Target, bacterial NADH-quinone oxidoreductase subunit E: MLDQTYYDKADEIIASHGAEQASLIPIIQDIQTEYRYLPPELLSYVAGKLGINEAKAYSVATFYENFSFEPKGKYIIKVCDGTACHVRKSIPILERLYSELGLSSEKATTDDMLFTLETVSCLGACGLAPVLTVNDKVYPAMTPDAAAELIRELRGA

Starting design, a 72-residue minibinder: GDDDIDKYFMMELFEYTLAKVKRAKKNGASAKSIRRLARRKRRKMKKIFKNEKFLRLLSRALIRFVRKVIKQ

Folding the sequences together gives this model.
Amino acid sequence: MLDQTYYDKADEIIASHGAEQASLIPIIQDIQTEYRYLPPELLSYVAGKLGINEAKAYSVATFYENFSFEPKGKYIIKVCDGTACHVRKSIPILERLYSELGLSSEKATTDDMLFTLETVSCLGACGLAPVLTVNDKVYPAMTPDAAAELIRELRGA
Amino acid sequence: GDDDIDKYFMMELFEYTLAKVKRAKKNGASAKSIRRLARRKRRKMKKIFKNEKFLRLLSRALIRFVRKVIKQ
Repeated sequence: MLDQTYYDKADEIIASHGAEQASLIPIIQDIQTEYRYLPPELLSYVAGKLGINEAKAYSVATFYENFSFEPKGKYIIKVCDGTACHVRKSIPILERLYSELGLSSEKATTDDMLFTLETVSCLGACGLAPVLTVNDKVYPAMTPDAAAELIRELRGA
Repeated sequence: GDDDIDKYFMMELFEYTLAKVKRAKKNGASAKSIRRLARRKRRKMKKIFKNEKFLRLLSRALIRFVRKVIKQ
């Protein structure tokens, strides 16, 4: 259950956009900017305030790939695991990142909330493969060693 | 009405899809990857909305747009 300050802030954001159904996406974008994720409780709250069916609001929100319904680390690392032509080149990078960060397919975020490691089916950068992104910044032609070095640099920043 | 707000969301999601297709092309995605992206987004829109006539209009526009982007 979220603290009341979350709902108070959501009310402020709703007021700034207007309580119309067309305001759904701008409102939840501002919520995600405030908290760096979109709490499902607040999505439901906003849908109720705007008179939008909750299932529809959720479906519309999930259509946009940038909403996160769980808290994420400061640096969100995405590694492409799609397309058969590049899967084998990305696996060593992913395995090195799991080892460097102490993460797994079942634990995506470091305990210190510094890193989140995700796999995606397409980063839209197949011509630059193997690729990873950190907070949407593209790092082309990656290797396991380069990825590990990048992690160590980000930790020192 | 509800039909008007649905059309509003359908247009927003459609515009977002066009932007994603353009970005994928700019980032070097293959024609196969771009077609797959557009097909996935079209299927998601069909699951969210029931206005089949408007969905068909947008689907045809998306197909034409994808063909144009791939040929560039």

The site centres on target F63, at the end of a helix, and the loop residues Y64 and E65 that follow it. Binder L13 and Y16 from helix 1, and K41, K44, M45 and I48 from helix 2, gather around F63, while binder K20 and K41 pair with E65. The start of helix 1 lies along target Q21, A22 and L24, and binder D6 forms a salt bridge with target K56.

All structures here are computed, and each change in binding reflects a model's assessment of the interface, not a measurement. Each round mutates the template, meaning the best design so far, and is compared with it.

Round 1, F9P/K41R, gives a much poorer predicted binder, which the model cannot place reliably. In the template, binder F9 rests on target L24, while K41 lies against F63, hydrogen-bonds to its backbone and pairs with E65. Proline lacks the amide hydrogen a helix needs and may distort helix 1, though the two mutations are not separated.

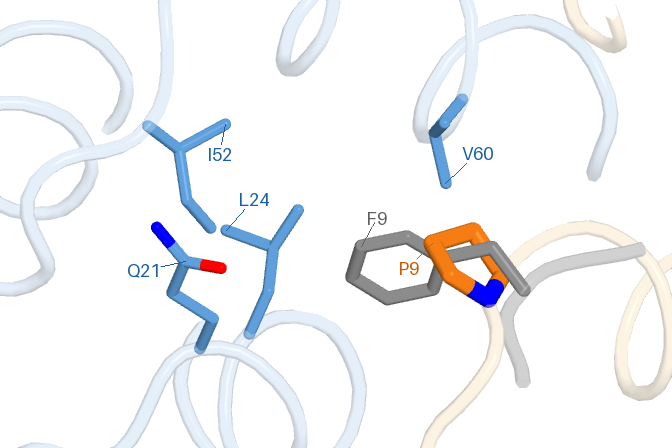
F9P overlaid on the template's pose near target Q21, L24, I52 and V60, with the old side chain gray, the new one orange and target residues blue. The close-ups each come from a single predicted structure, whose polar contacts are dashed; the description keeps to bonds found in a majority of the models.

In round 2, Y16K/G28L/A29L/K44R is predicted to be severely damaging, and no dependable complex emerges. Binder Y16 had covered target F63 and Y64 and hydrogen-bonded to the E65 backbone, and K44 had leaned on F63. Binder loop residues G28 and A29 only grazed target G127 and G124. Any of the four mutations could contribute.

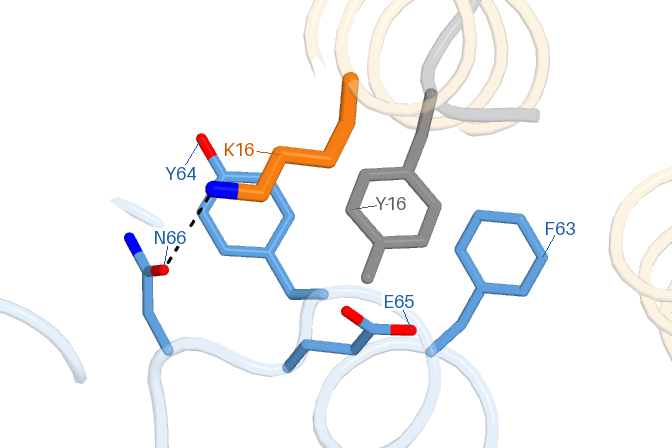
Y16K beside target F63, Y64, E65 and N66.

Round 3 tests Y16K alone, and the result is a far poorer predicted binder with no settled position. This mutation is therefore enough to cause a large loss. Lysine might seem to suit the nearby target E65, but a flexible, charged chain probably cannot replace a flat ring against F63 and Y64.

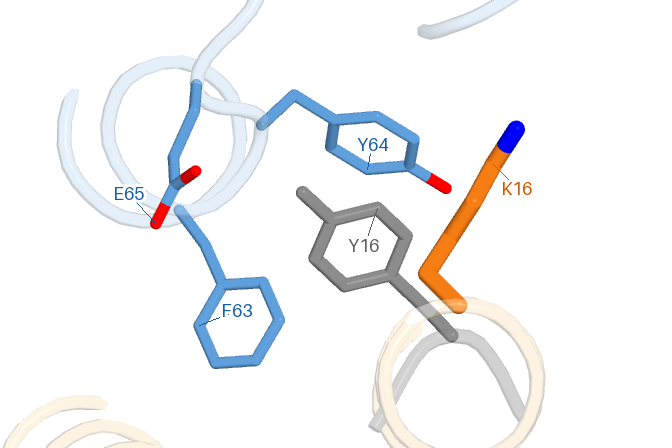
Y16K with target F63, Y64 and E65.

Y8V/Y16E/A24Q/K44F, in round 4, is predicted to be very damaging and leaves the placement uncertain. It alters binder Y8 on target A22, A24 at the fringe of G124, and K44 on F63. Losing the Y16 ring is again a likely cause, and glutamate also brings a like charge toward target E65.

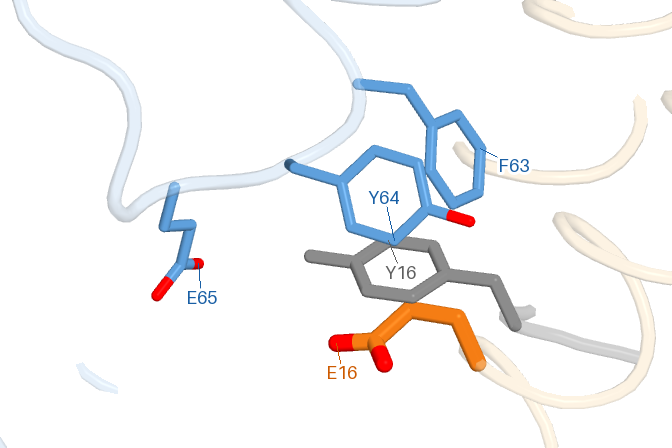
Y16E near target F63, Y64 and E65.

Round 5 combines Y16K/K41A and yields a much poorer predicted binder, again without a trustworthy model. Alanine cannot make the hydrogen bond and salt bridge that binder K41 formed with target F63 and E65. Since Y16K is damaging alone, the round says little about position 41.

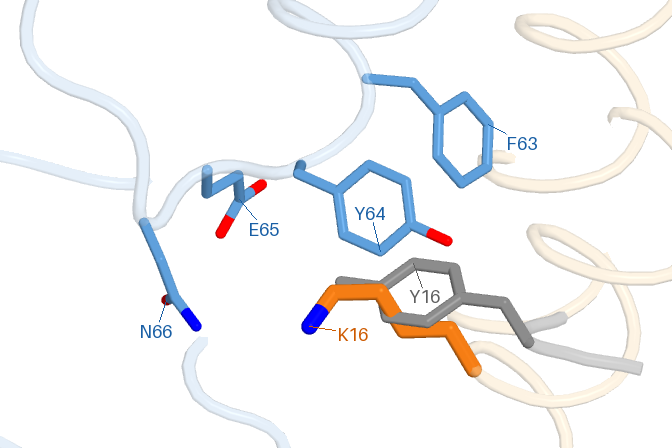
Y16K among target F63, Y64, E65 and N66.

For round 6, I5A/E12H/L13H/F49Y is predicted to be advantageous and becomes the template. Binder E12 hardly reached target Y64, whereas H12 lies against I25 and Y64 and hydrogen-bonds to the latter. H13 keeps leucine's contacts with target F63 and Y64, adds V60, and hydrogen-bonds to the V60 backbone. Histidine plausibly suits both places because it combines a flat ring with polar nitrogens.

Binder Y49 now meets target K56, and the smaller A5 keeps Q21 but gives up A22. Binder F9 gains contact with both Q21 and A22, and D2 hydrogen-bonds to Q21. The credit belongs to the four mutations together.

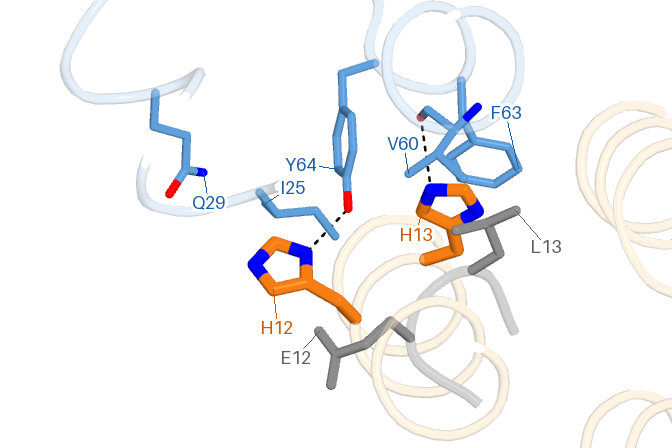
L13H and E12H with target I25, Q29, V60, F63 and Y64.

Round 7's D2N/Y8W/H12W/H13N is a far poorer predicted binder whose position is unresolved. It replaces both histidines along with the binder residues touching target Q21 and A22. Tryptophan may be too bulky at 12, and asparagine too small at 13 to span target V60, F63 and Y64, but neither is tested alone.

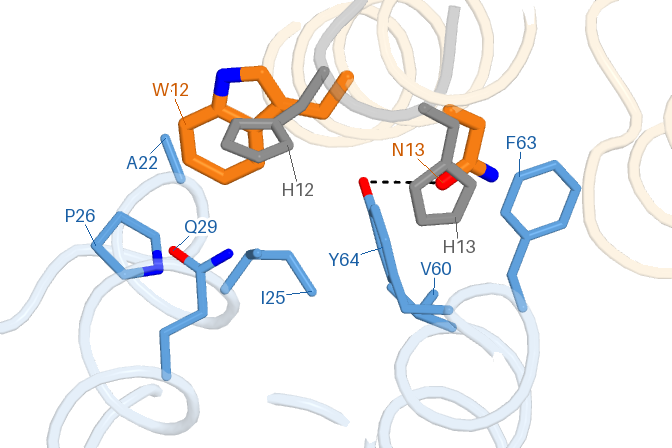
H12W and H13N near target A22, I25, P26, Q29, V60, F63 and Y64.

In round 8, F9L/A24P/S30D/R40W is predicted to do heavy damage, leaving no credible complex. Binder F9 had nestled among target Q21, A22, L24, I25 and V60, R40 had paired with E65, and S30 had no consistent partner. The loss of that charge pair and a proline within helix 1 are both possible causes, so the smaller side chain at 9 need not be responsible.

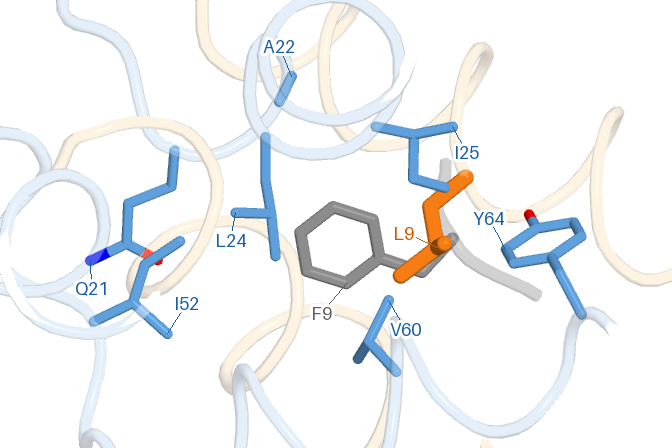
F9L overlaid on the template's pose, among target Q21, A22, L24, I25, I52, V60 and Y64.

D2P/Y8A/F9Q/E15K, in round 9, is predicted to be tolerated, with essentially no change, so the template stays. Binder Q9 covers less than phenylalanine but still touches target I25 and hydrogen-bonds to the Q21 backbone. A8 still meets target A22, P2 loses the hydrogen bond to Q21, and K15 has no lasting contact.

Elsewhere, binder A5 gains target A22 and I48 gains V60, while H12 lets go of Y64 and H13 loses its bond to V60. Gains may be offsetting losses, but aromatic rings at 8 and 9 appear dispensable in this combination.

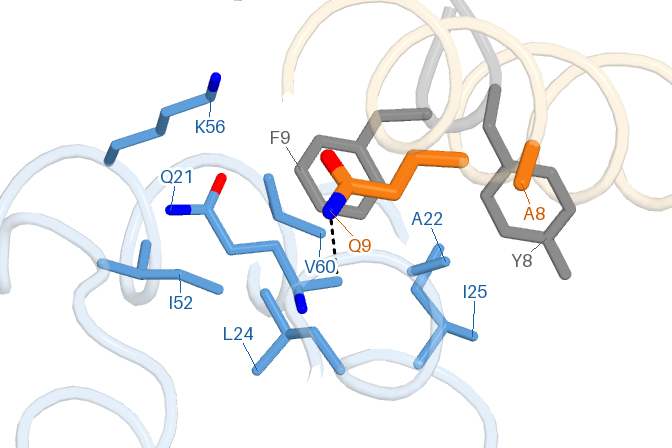
F9Q and Y8A with target Q21, A22, L24, I25, I52, K56 and V60.

Round 10 makes the single mutation E15R, giving a better predicted binder that is carried forward. Neither side chain touches the target consistently, and the hydrogen bond from binder D2 to target Q21 disappears, so the contacts do not explain the gain. An effect on overall charge or on helix 1 itself is possible.

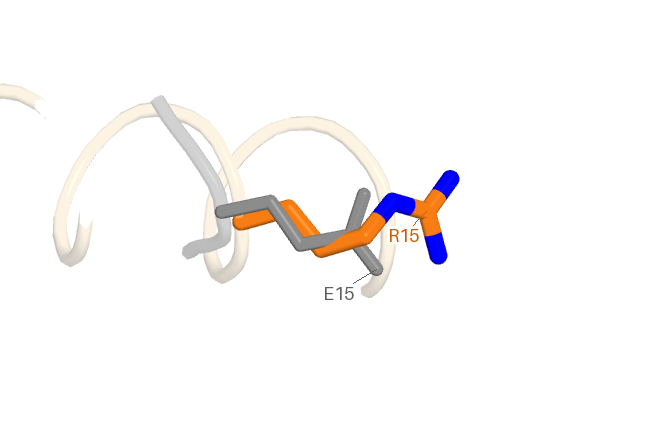
E15R, with no target residue close enough to be drawn.

With Y16I/I48Y, round 11 produces a much poorer predicted binder that cannot be positioned with confidence. Isoleucine at 16 is hydrophobic, but has neither a ring to lay on target F63 and Y64 nor a hydroxyl to offer E65. Tyrosine at 48 may also crowd target S59, where the template's isoleucine sits.

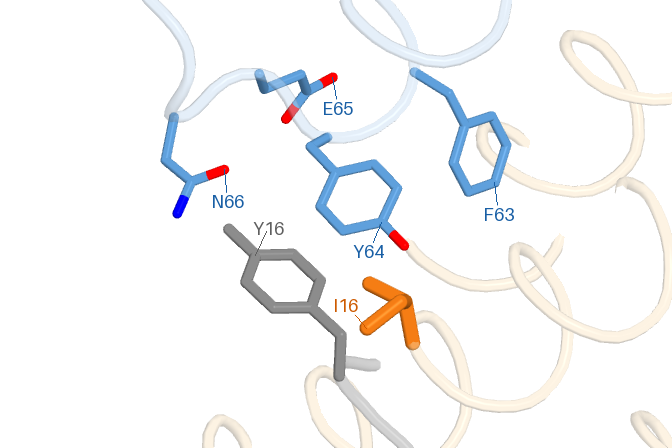
Y16I beside target F63, Y64, E65 and N66.

Round 12, H12T/K20R/R23H/K44Y, is predicted to be strongly damaging, and the modelled arrangement is unreliable. In the template, binder H12 engages target I25 and Y64, K20 pairs with E65, and K44 lies on F63 and hydrogen-bonds to the T62 backbone. R23 has no regular partner. Threonine may be too short at 12 and tyrosine too rigid at 44, though the cause is not isolated.

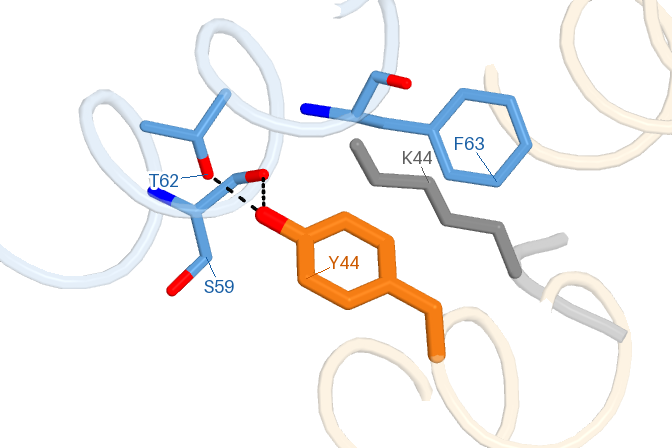
K44Y near target S59, T62 and F63.

In round 13, H12K/K41R makes a far poorer predicted binder. Binder R41 reproduces lysine's contacts with target F63 and E65, and I48 gains F63. K12 keeps target I25 but loses its hold on Y64. That casts suspicion on position 12, although round 9 shed the same Y64 contacts without penalty, so they are unlikely to be the whole explanation.

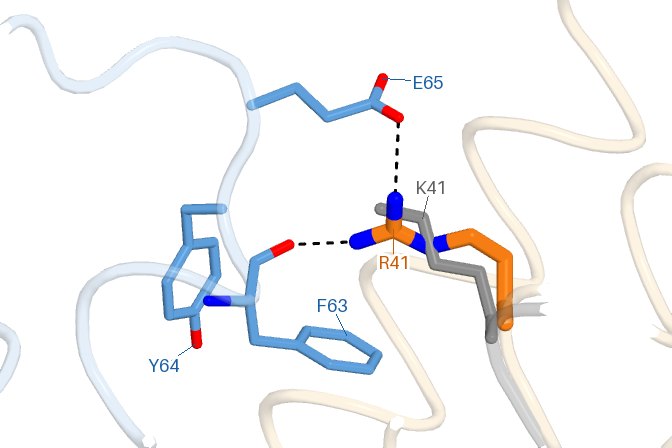
K41R with target F63, Y64 and E65.

A5R, on its own in round 14, is predicted to be highly damaging. Binder R5 keeps alanine's contact with target Q21 and adds a hydrogen bond to it, while I48 gains F63. However, the arginine puts a positive charge close to target K56, and repulsion probably outweighs those additions.

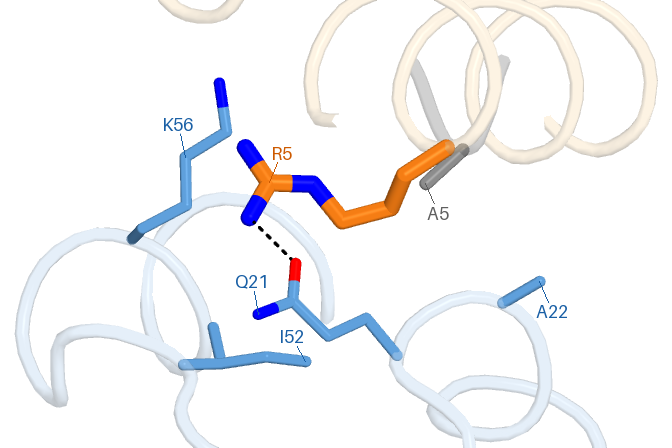
A5R near target Q21, A22, I52 and K56.

Round 15 introduces A24F/K44R, which is predicted to be advantageous and is adopted as the template. Binder A24 had no stable contact, but F24 reaches target L123 and G124, and nearby binder N27 now meets A125. R44 keeps lysine's contact with target F63 and its bond to the T62 backbone, and adds hydrogen bonds to the S59 backbone and the T62 side chain. Arginine's broad guanidinium group seems well matched to the oxygens at this helix end. Either mutation, or both, could supply the gain.

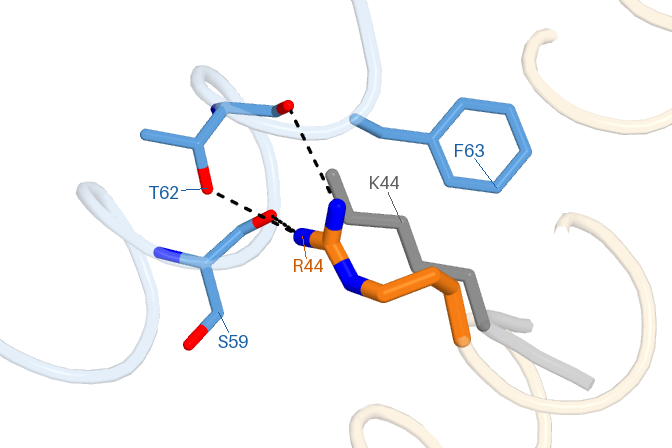
K44R with target S59, T62 and F63.

In round 16, H13P/F24A is a much poorer predicted binder with no well-defined placement. Alanine gives up the ring that reached target L123 and G124, but earlier templates were modelled well with A24. Proline is the likelier cause, since it removes the histidine set against target V60, F63 and Y64 and may kink helix 1.

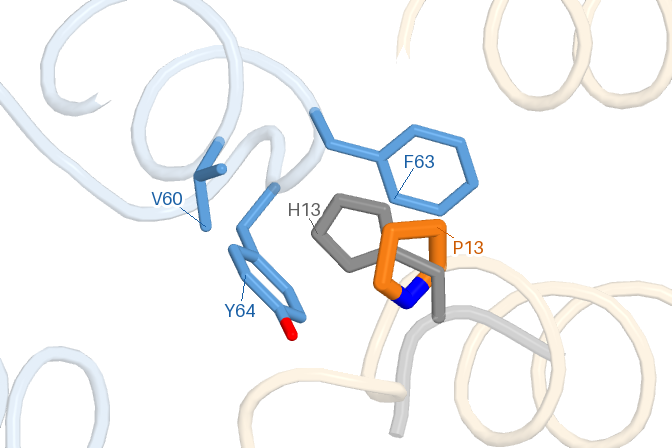
H13P overlaid on the template's pose, near target V60, F63 and Y64.

The best design is the round 15 template, carrying I5A/E12H/L13H/E15R/A24F/K44R/F49Y. It is a far better predicted binder than the starting design, and its interface is modelled with confidence.

Final design: GDDDADKYFMMHHFRYTLAKVKRFKKNGASAKSIRRLARRKRRRMKKIYKNEKFLRLLSRALIRFVRKVIKQ

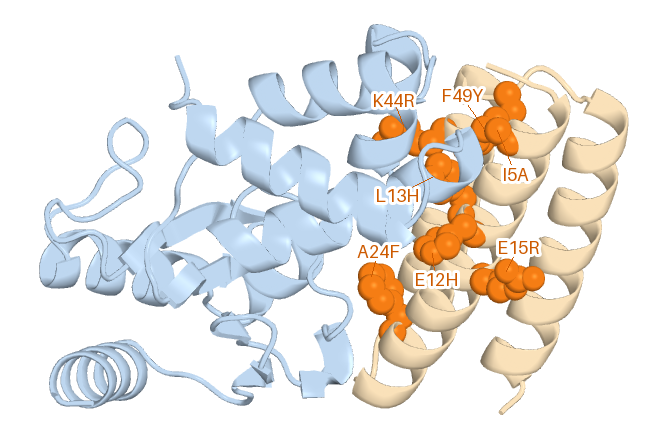
The final complex, with the target pale blue, the binder pale orange and side chains that differ from the start as orange spheres.

The predictions favor a binder that encloses target F63 and Y64 and satisfies the polar groups around them. Tyrosine at binder position 16 has the clearest support, as every variant replacing it fares badly. The best design supplements it with histidines at 12 and 13, methionine at 45 on F63, and isoleucine at 48 against K56 and S59. Lysines at 20 and 41 pair with target E65, and arginine at 44 bonds to S59 and T62.

At the edges, the favored combination has phenylalanine at 24 on target L123 and G124, and small A5, acidic D6 and aromatic Y49 around target Q21 and K56. Positions 8 and 9 seem more permissive, and arginine at 15 is predicted to help without direct contact. The predictions argue against losing the ring at 16, against a long, positively charged side chain at 5 near target K56 and, less directly, against proline in helix 1.